# Shaping a nanobody interface against a YCII-related protein

Target, a YCII-related domain-containing protein from Sphingomonadales: MNTSNKRALRVAVHVPVAPATLAALLGGHRGALEDDPVMARMLAILRAPGALGDFGVYHGVAEIGLGWETFAPSPDANPTLGSAGQIEHSPTVTLVSWIPAEAPAEAIDGALAALMDAHPWEVPVIEVTETRLLVRG

Starting binder, a nanobody of 119 residues: QLQLVESGGGLVQPGGSLRLSCEASGFPVETNDMYWYRQAPGKQRELVAFINKKGSTRYADSVKGRFTISRDNAKNTVYLQMNSLRPEDTAIYYCVTVGVYGRYADDYWGKGTPVTVSS

Modelled complex:
């Protein structure tokens, strides 16, 4: 059997994007990812030398999901867009990548810190999940 | 109403230098991440450099060591110092920022300033 398990951290970053960015992506213009400054920063972190998205012969590997975040700001929220207590829809791109579990702890922590620093939300949504990847062997 | 106005572009010989300026209005530049993009004819837009709210900077590999982004908070202005210019640096250069409104984000682009490096 030529299949083995590789332990990894799955990193999912939920990135707010401009409405024009999401519209262009839905229209099939994938270059709009790089035209969005927040996404461009995330992609630059992904594409830098390091453990994030490192699949050996391929680097900077990520999955991209398109959509919206929905939410209702509380009456105590200080919204600059939208109204407290009403349902809102915010364009969001989900960036999913993986870090080998055996990567040095400093490399893992450095990648996660860079993603957090680039994230524009006061309360970012970045998920880190232990997983295993089936790899050939 | 966020506005960004670029200036300082022009025609320059290879090996020359230019300093681009981006004057912002409607917000203090130190409260936002500020970006320089460029678009060469027939090519996609490319992020060239950014300076974050803390003053940390980053550059595309193609311009590292040649370009420097900086800001002057008193003038509410961001600069791109471009040295050792090459023909492949020929592009329209755009100043960009992102407005963040709770959970929404929107992009604000200047009109652009053209740079031509003649060979």
């Amino acid at each position: 059997m030529n299949t083995s398990n590789k332990r990894a951290l799955r990193v999912a970053v939920h990135v707010p994007v401009a409405p024009a960015t999401l519209a262009a992506l839905l229209g099939g213009h994938r270059g709009a990812l790089e035209d969005d400054p927040v996404m461009a920063r995330m992609l630059a972190i992904l594409r830098a030398p390091g453990a994030l998205g490192d699949f050996g012969v391929y680097h900077g590997v990520a999955e991209i999901g398109l959509g919206w975040e929905t939410f209702a700001p509380s009456p105590d929220a200080n919204p600059t867009l939208g109204s407290a207590g009403q349902i809102e829809h915010s364009p969001t791109v989900t960036l999913v990548s993986w870090i080998p579990a055996e990567a040095p702890a400093e490399a893992i922590d450095g990648a996660l810190a860079a993603l957090m620093d680039a994230h524009p939300w006061e309360v970012p949504v970045i998920e880190v999940t232990e997983t295993r990847l089936l790899v050939r062997g | 109403q966020l506005q960004l106005v670029e200036s300082g572009g022009g025609l320059v010989q290879p090996g020359g230098s230019l300093r681009l300026s981006c004057e912002a209005s409607g917000f203090p530049v130190e409260t936002n991440d500020m970006y320089w993009y460029r678009q060469a004819p027939g090519k996609q837009r490319e992020l060239v450099a950014f300076i974050n709210k803390k003053g940390s900077t980053r550059y595309a590999d193609s311009v590292k060591g040649r370009f420097t982004i900086s800001r002057d908070n008193a003038k509410n202005t961001v600069y791109l110092q471009m040295n050792s210019l090459r023909p492949e640096d020929t592009a329209i250069y755009y100043c960009v920022t992102v407005g963040v409104y709770g959970r929404y984000a929107d992009d604000y682009w200047g009109k652009g300033t053209p740079v031509t490096v003649s060979s």

Residues are numbered sequentially along each chain, not by an antibody scheme. All structures here, and all judgments of whether binding rises, falls or holds, are computed rather than measured.

The site has two parts. The target stretch from Glu34 to Arg41, which mixes charged and small nonpolar side chains, lies mainly against the binder's framework and first two complementarity-determining regions (CDR1 and CDR2). The binder's CDR3 reaches a largely nonpolar surface that includes target Pro16, Phe71, Leu81, Pro91 and Trp121, and binder Arg103 forms a salt bridge there with target Glu69.

Each variant is made from, and compared with, the best design so far, called the parent sequence.

## CDR1 and the middle of CDR3

The first variant is D33Q+G102N. Binder Asp33 forms a salt bridge with target Arg41, and the backbone of binder Gly102 hydrogen-bonds to target Thr80. Here the pair sharply lowers predicted binding, and no reliable complex emerges. Glutamine removes a complementary charge, while asparagine may crowd a turn suited to glycine; either could be responsible.

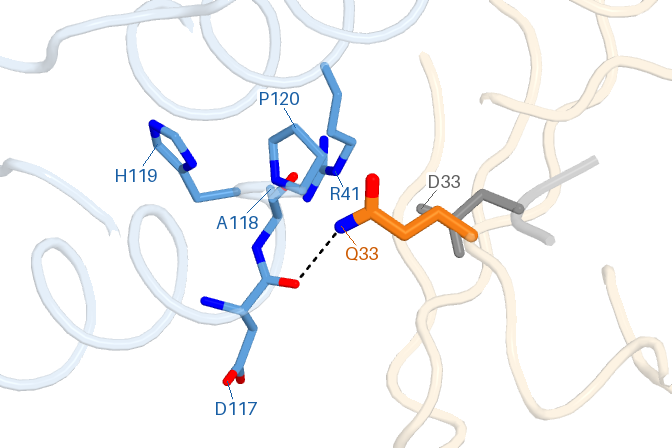
Binder replacement D33Q, with the old side chain gray, the new one orange and target residues, including Arg41 and Asp117, blue. Here and below, any dashes link polar atoms that lie close in one sampled model; the text goes by what most predictions agree on, which may be fewer bonds.

Y101S shortens a binder tyrosine that rests against target Thr80. The computed verdict is that it is detrimental. Serine keeps no lasting contact with the target, which suggests that the ring supplies useful packing beyond the reach of a small side chain.

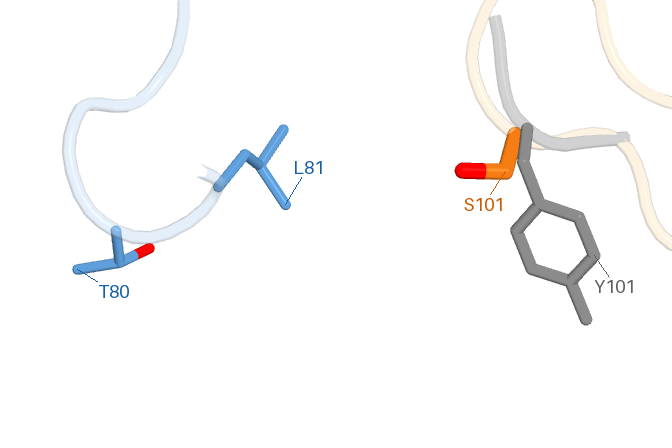
Binder replacement Y101S beside target Thr80 and Leu81.

Y104V replaces the binder ring that lies against target Leu81 and Pro91. This variant is predicted to underperform the parent sequence by a wide margin, and it cannot be placed on the target with confidence. Valine is hydrophobic but short and branched, so it probably cannot cover the surface that a flat ring does.

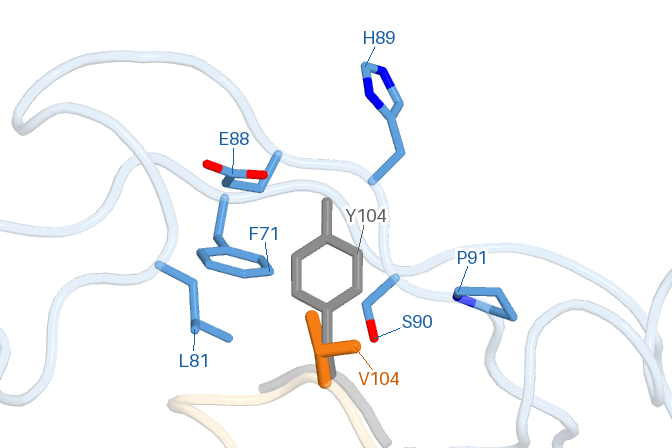
Binder replacement Y104V with target Phe71, Leu81 and Pro91.

E30S+Y104F removes the hydroxyl from the same ring and changes binder Glu30, which has no stable target contact. The binder is expected to be about as potent as the parent sequence, which is retained. Binder Ser30 remains out of contact, while Phe104 lies against target Phe71, Leu81 and Glu88 through Pro91. The hydroxyl appears dispensable, although the broader contact brings no evident gain in this pairing.

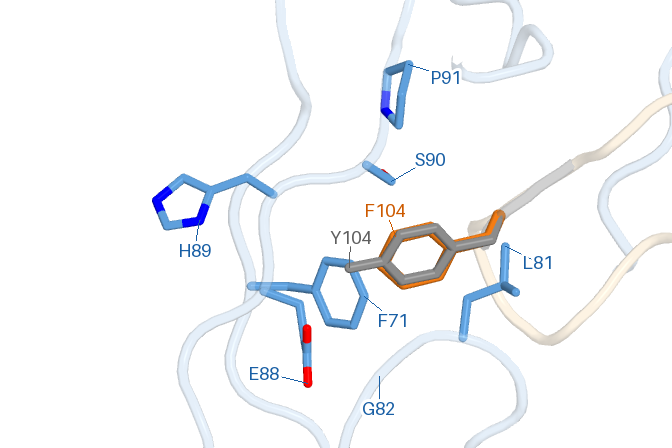
Binder replacement Y104F among target Phe71, Leu81 and Glu88 through Pro91.

Y35I+Y104K exchanges two binder tyrosines: Tyr35, which leans on target Pro37 and Arg41, and Tyr104, on target Leu81 and Pro91. The binder bearing both is modelled as sticking far worse than the parent sequence, with no dependable bound arrangement. Each part of the interface loses a ring, and lysine brings charge to a nonpolar patch. Both are plausible costs, but their shares cannot be separated.

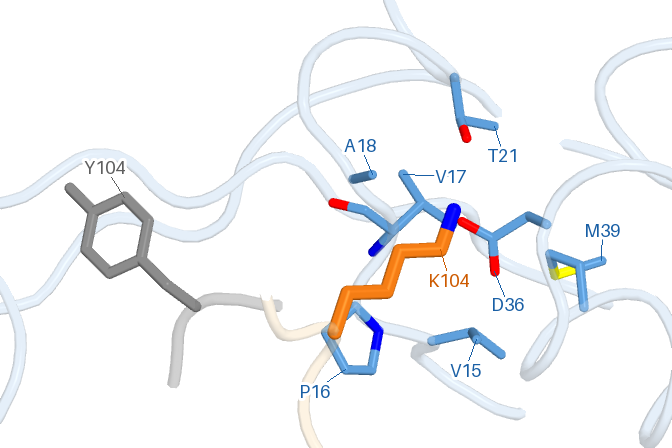
Binder replacement Y104K, with the variant overlaid on the parent's pose, near target Pro16, Ala18 and Asp36.

## CDR3 from position 104 to 107

D107K reverses the charge of binder Asp107, which touches target Ala18 and sits near the similarly negative target Asp36. Here the replacement greatly lowers predicted binding. Charge alone would argue for lysine, and no trustworthy structure is available to explain the result. Its long side chain may simply not fit.

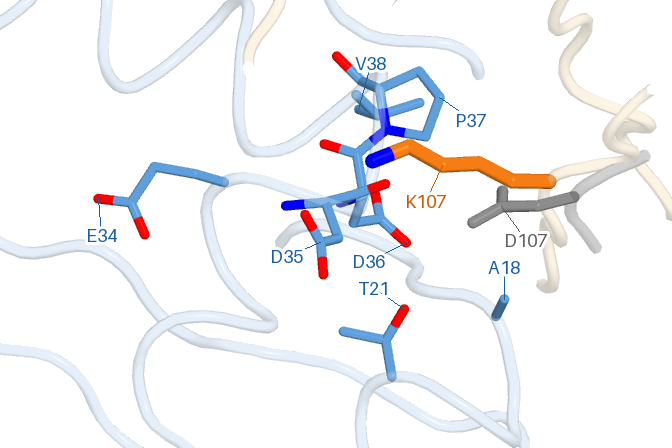
Binder replacement D107K, with the variant overlaid on the parent's pose, near target Ala18, Asp35 and Asp36.

Y104W+A105F enlarges two binder neighbors, Tyr104 on target Leu81 and Pro91, and Ala105 on target Pro16. The prediction is strongly unfavorable, and the binder finds no convincing position. Excess bulk is a reasonable inference, though it could arise at either site.

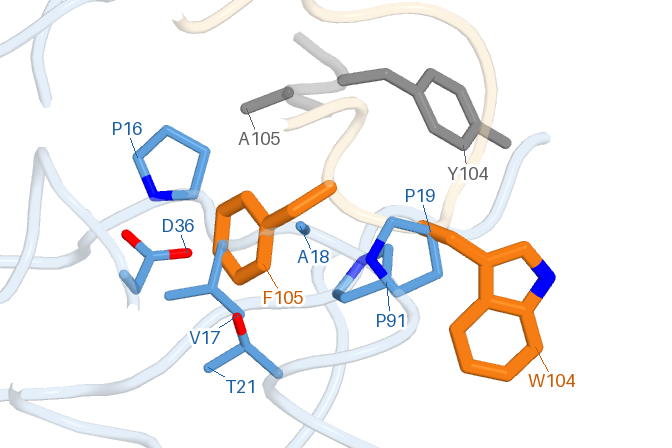
Binder replacements Y104W+A105F, with the variant overlaid on the parent's pose, near target Pro16, Ala18 and Pro91.

Y104R puts arginine in place of the binder ring on target Leu81 and Pro91. In the calculation, this variant falls far short of the parent sequence and yields no reliable complex. Together with the other replacements here, it suggests that the patch prefers an uncharged aromatic ring of moderate size.

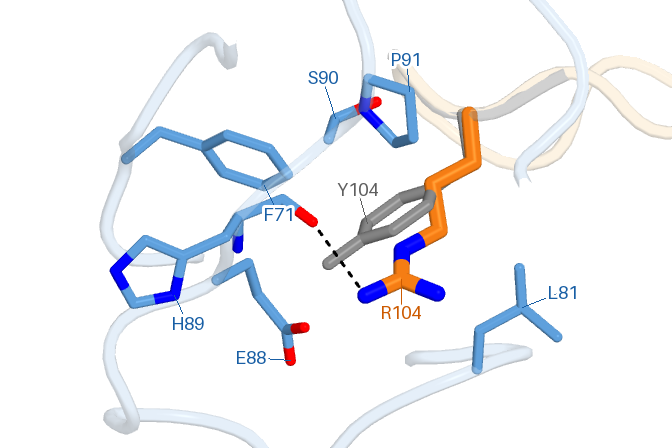
Binder replacement Y104R with target Phe71, Leu81 and Pro91.

Y104F+D107S changes that ring again, along with the binder aspartate beside target Ala18 and Asp36. The pair is predicted to make the binder more potent, and both replacements enter the parent sequence. Binder Phe104 rests on target Leu81, Ser90 and Pro91, while binder Ser107 only grazes target Ala18, Asp36 and Pro37. Relief of charge repulsion is a plausible explanation, given the neutral result of E30S+Y104F, but neither replacement is tested alone.

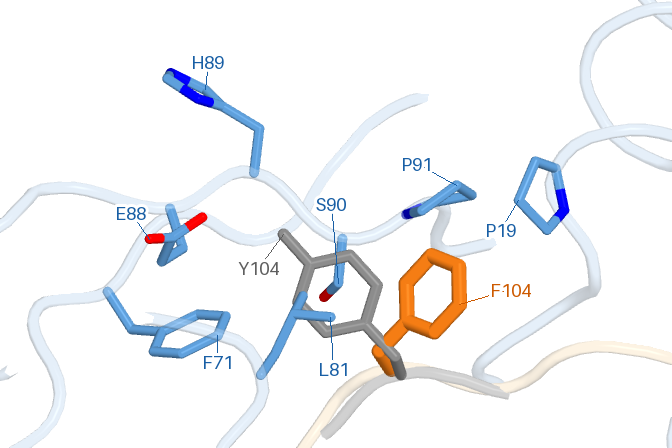
Binder replacement Y104F with target Leu81, Ser90 and Pro91.

## The flanks of CDR3 and the contact with target Arg41

V98A+D106E trims binder Val98, which sits against target Pro37 and Val38, and lengthens binder Asp106, which brushes target Ala18 and Pro19. This binder is expected to hold the target much less well than the parent sequence. Binder Ala98 keeps only target Pro37, and binder Glu106 has no persistent partner. Contacts appear elsewhere, including a salt bridge from binder Lys54 to target Asp117, but do not compensate. Lost nonpolar packing may contribute, although the glutamate could too.

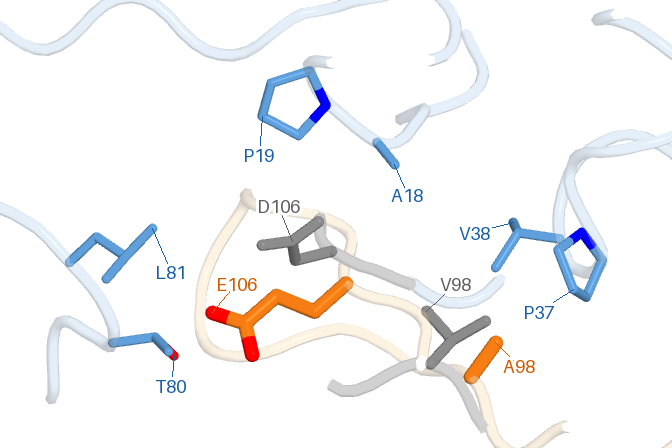
Binder replacements V98A+D106E with target Ala18, Pro19, Pro37 and Val38.

D33E adds one methylene group to the binder residue paired with target Arg41. Here the replacement lowers computed binding. The salt bridge survives, so the contacts do not explain the decline; perhaps the longer chain must adopt a less comfortable conformation to reach the same partner.

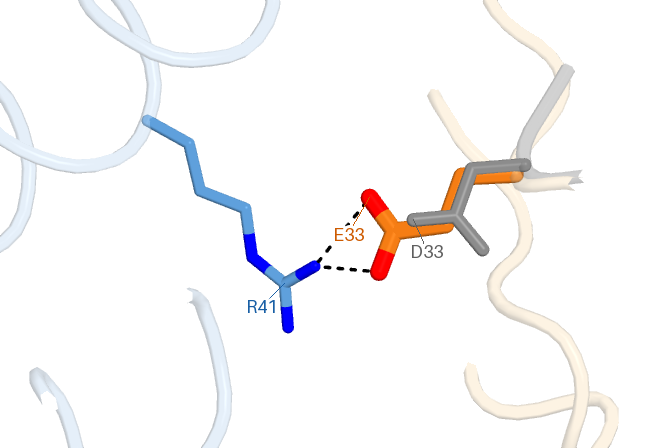
Binder replacement D33E beside target Arg41.

S107N enlarges the binder serine that skims target Ala18, Asp36 and Pro37. The predicted effect is beneficial, and Asn107 joins the parent sequence. It settles against target Ala18 and hydrogen-bonds to target Asp36. Asparagine is about the size of aspartate but is neutral and can donate a hydrogen bond. It probably combines the reach that serine lacks with freedom from aspartate's repulsion and lysine's length.

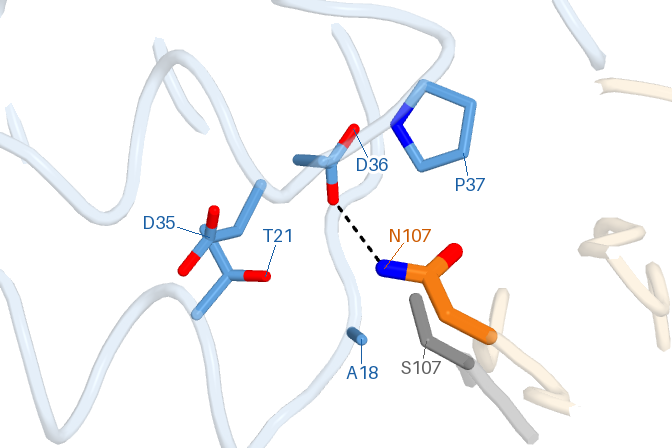
Binder replacement S107N with target Ala18, Asp36 and Pro37.

## The surface from target Asp117 to Trp121

Y35Q+G102H alters binder Tyr35, which contacts target Pro37 and Arg41 and now hydrogen-bonds to the latter, and binder Gly102, now in light contact with target Trp121. The variant is predicted to perform far below the parent sequence, and its placement is uncertain. Losing the ring or crowding the glycine position could each explain this, as neither change is isolated.

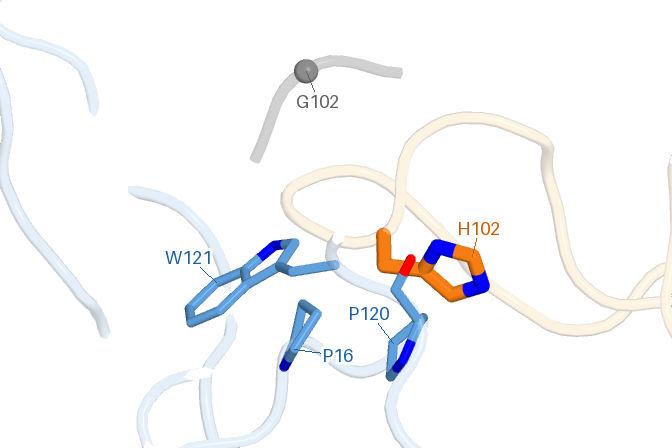
Binder replacement G102H, with the variant overlaid on the parent's pose, near target Pro16, Pro120 and Trp121.

K54R+V98A changes binder Lys54, which has no regular partner, and binder Val98, which rests on target Pro37. The pair is expected to leave the binder much less potent. Binder Arg54 gains a salt bridge to target Asp117 and a hydrogen bond to its backbone, and binder Asn52 and Ser56 also bond to that residue. However, binder Ala98 scarcely reaches target Pro37 and Val38. Packing is also lost between binder Asn107 and target Ala18, and between binder Arg45 and Trp109 and target Asp35. The binder seems to shift toward its CDR2 side at the expense of more useful contacts.

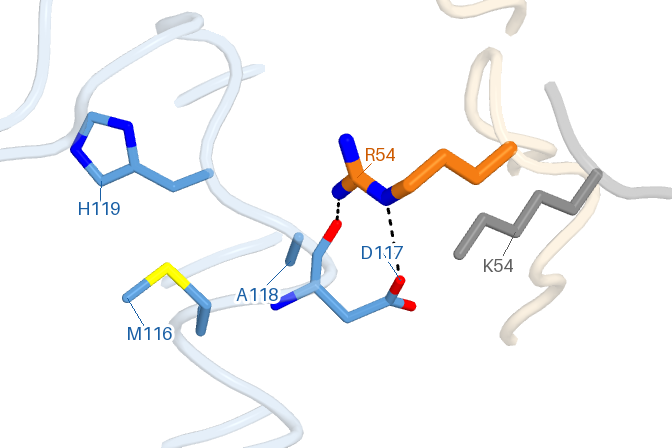
Binder replacement K54R beside target Met116 through His119.

K53R+S56V replaces two binder CDR2 residues that make no consistent target contact. The binder bearing them is predicted to stick about as well as the parent sequence, and they are not carried forward. Binder Arg53 hydrogen-bonds to the backbone of target His119 and Pro120, while binder Val56 and Asn52 engage target Asp117. Meanwhile target Arg41 loses its contacts with binder Asp33 and Tyr35, meets binder Leu47 and lies near the like charge of binder Arg58. Gains and losses apparently cancel.

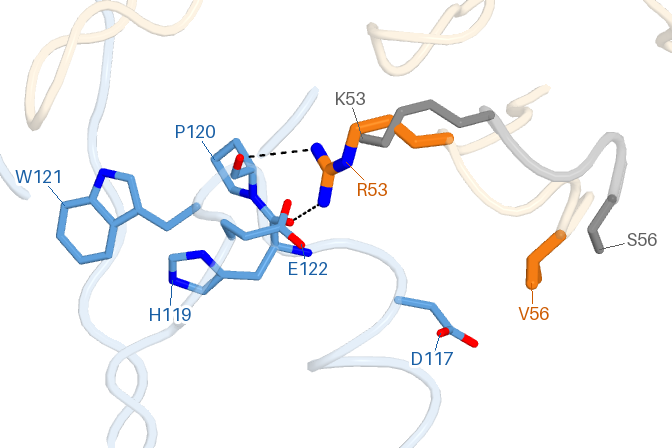
Binder replacements K53R+S56V with target Asp117, His119 and Pro120.

## The whole interface

The best design carries Y104F+D107N, with position 107 reached by way of serine. Its predicted binding is far better than that of the starting binder, and its interface is modelled with moderate confidence.

Final sequence: QLQLVESGGGLVQPGGSLRLSCEASGFPVETNDMYWYRQAPGKQRELVAFINKKGSTRYADSVKGRFTISRDNAKNTVYLQMNSLRPEDTAIYYCVTVGVYGRFADNYWGKGTPVTVSS

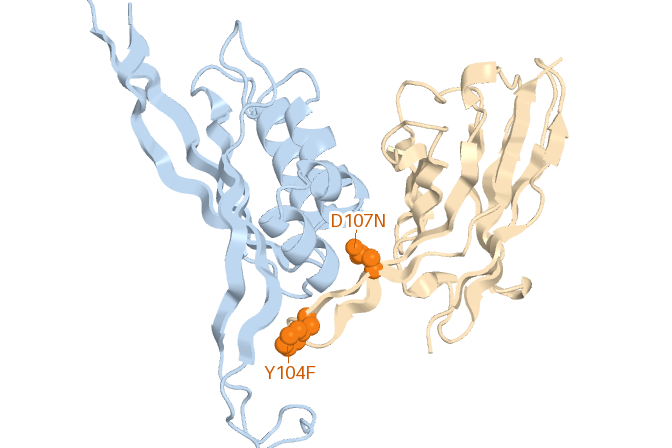
The final complex, with the target pale blue, the binder pale orange and side chains that differ from the start as orange spheres.

The predictions favor a phenyl-sized ring at binder position 104, against target Phe71, His89, Ser90 and Pro91, and a compact, neutral hydrogen-bond donor at binder position 107, beside target Asp36. They prefer aspartate to glutamate at binder position 33, opposite target Arg41, and tyrosine to serine at binder position 101.

Binder Tyr35, Val98, Gly102 and Ala105 also appear worth keeping, though that evidence comes only from paired replacements. Binder Arg103 engages target Glu69, Phe71 and Trp121, and the binder's framework residues Tyr37, Arg45 and Trp109 gather around target Asp35, but none of these is tested by replacement.

The predictions disfavor valine or a positive charge at binder position 104, added bulk at 104 and 105 together, and lysine at 107. They also give no reason to pursue extra CDR2 contacts near target Asp117 when these come at the cost of contacts along target Asp35 through Arg41.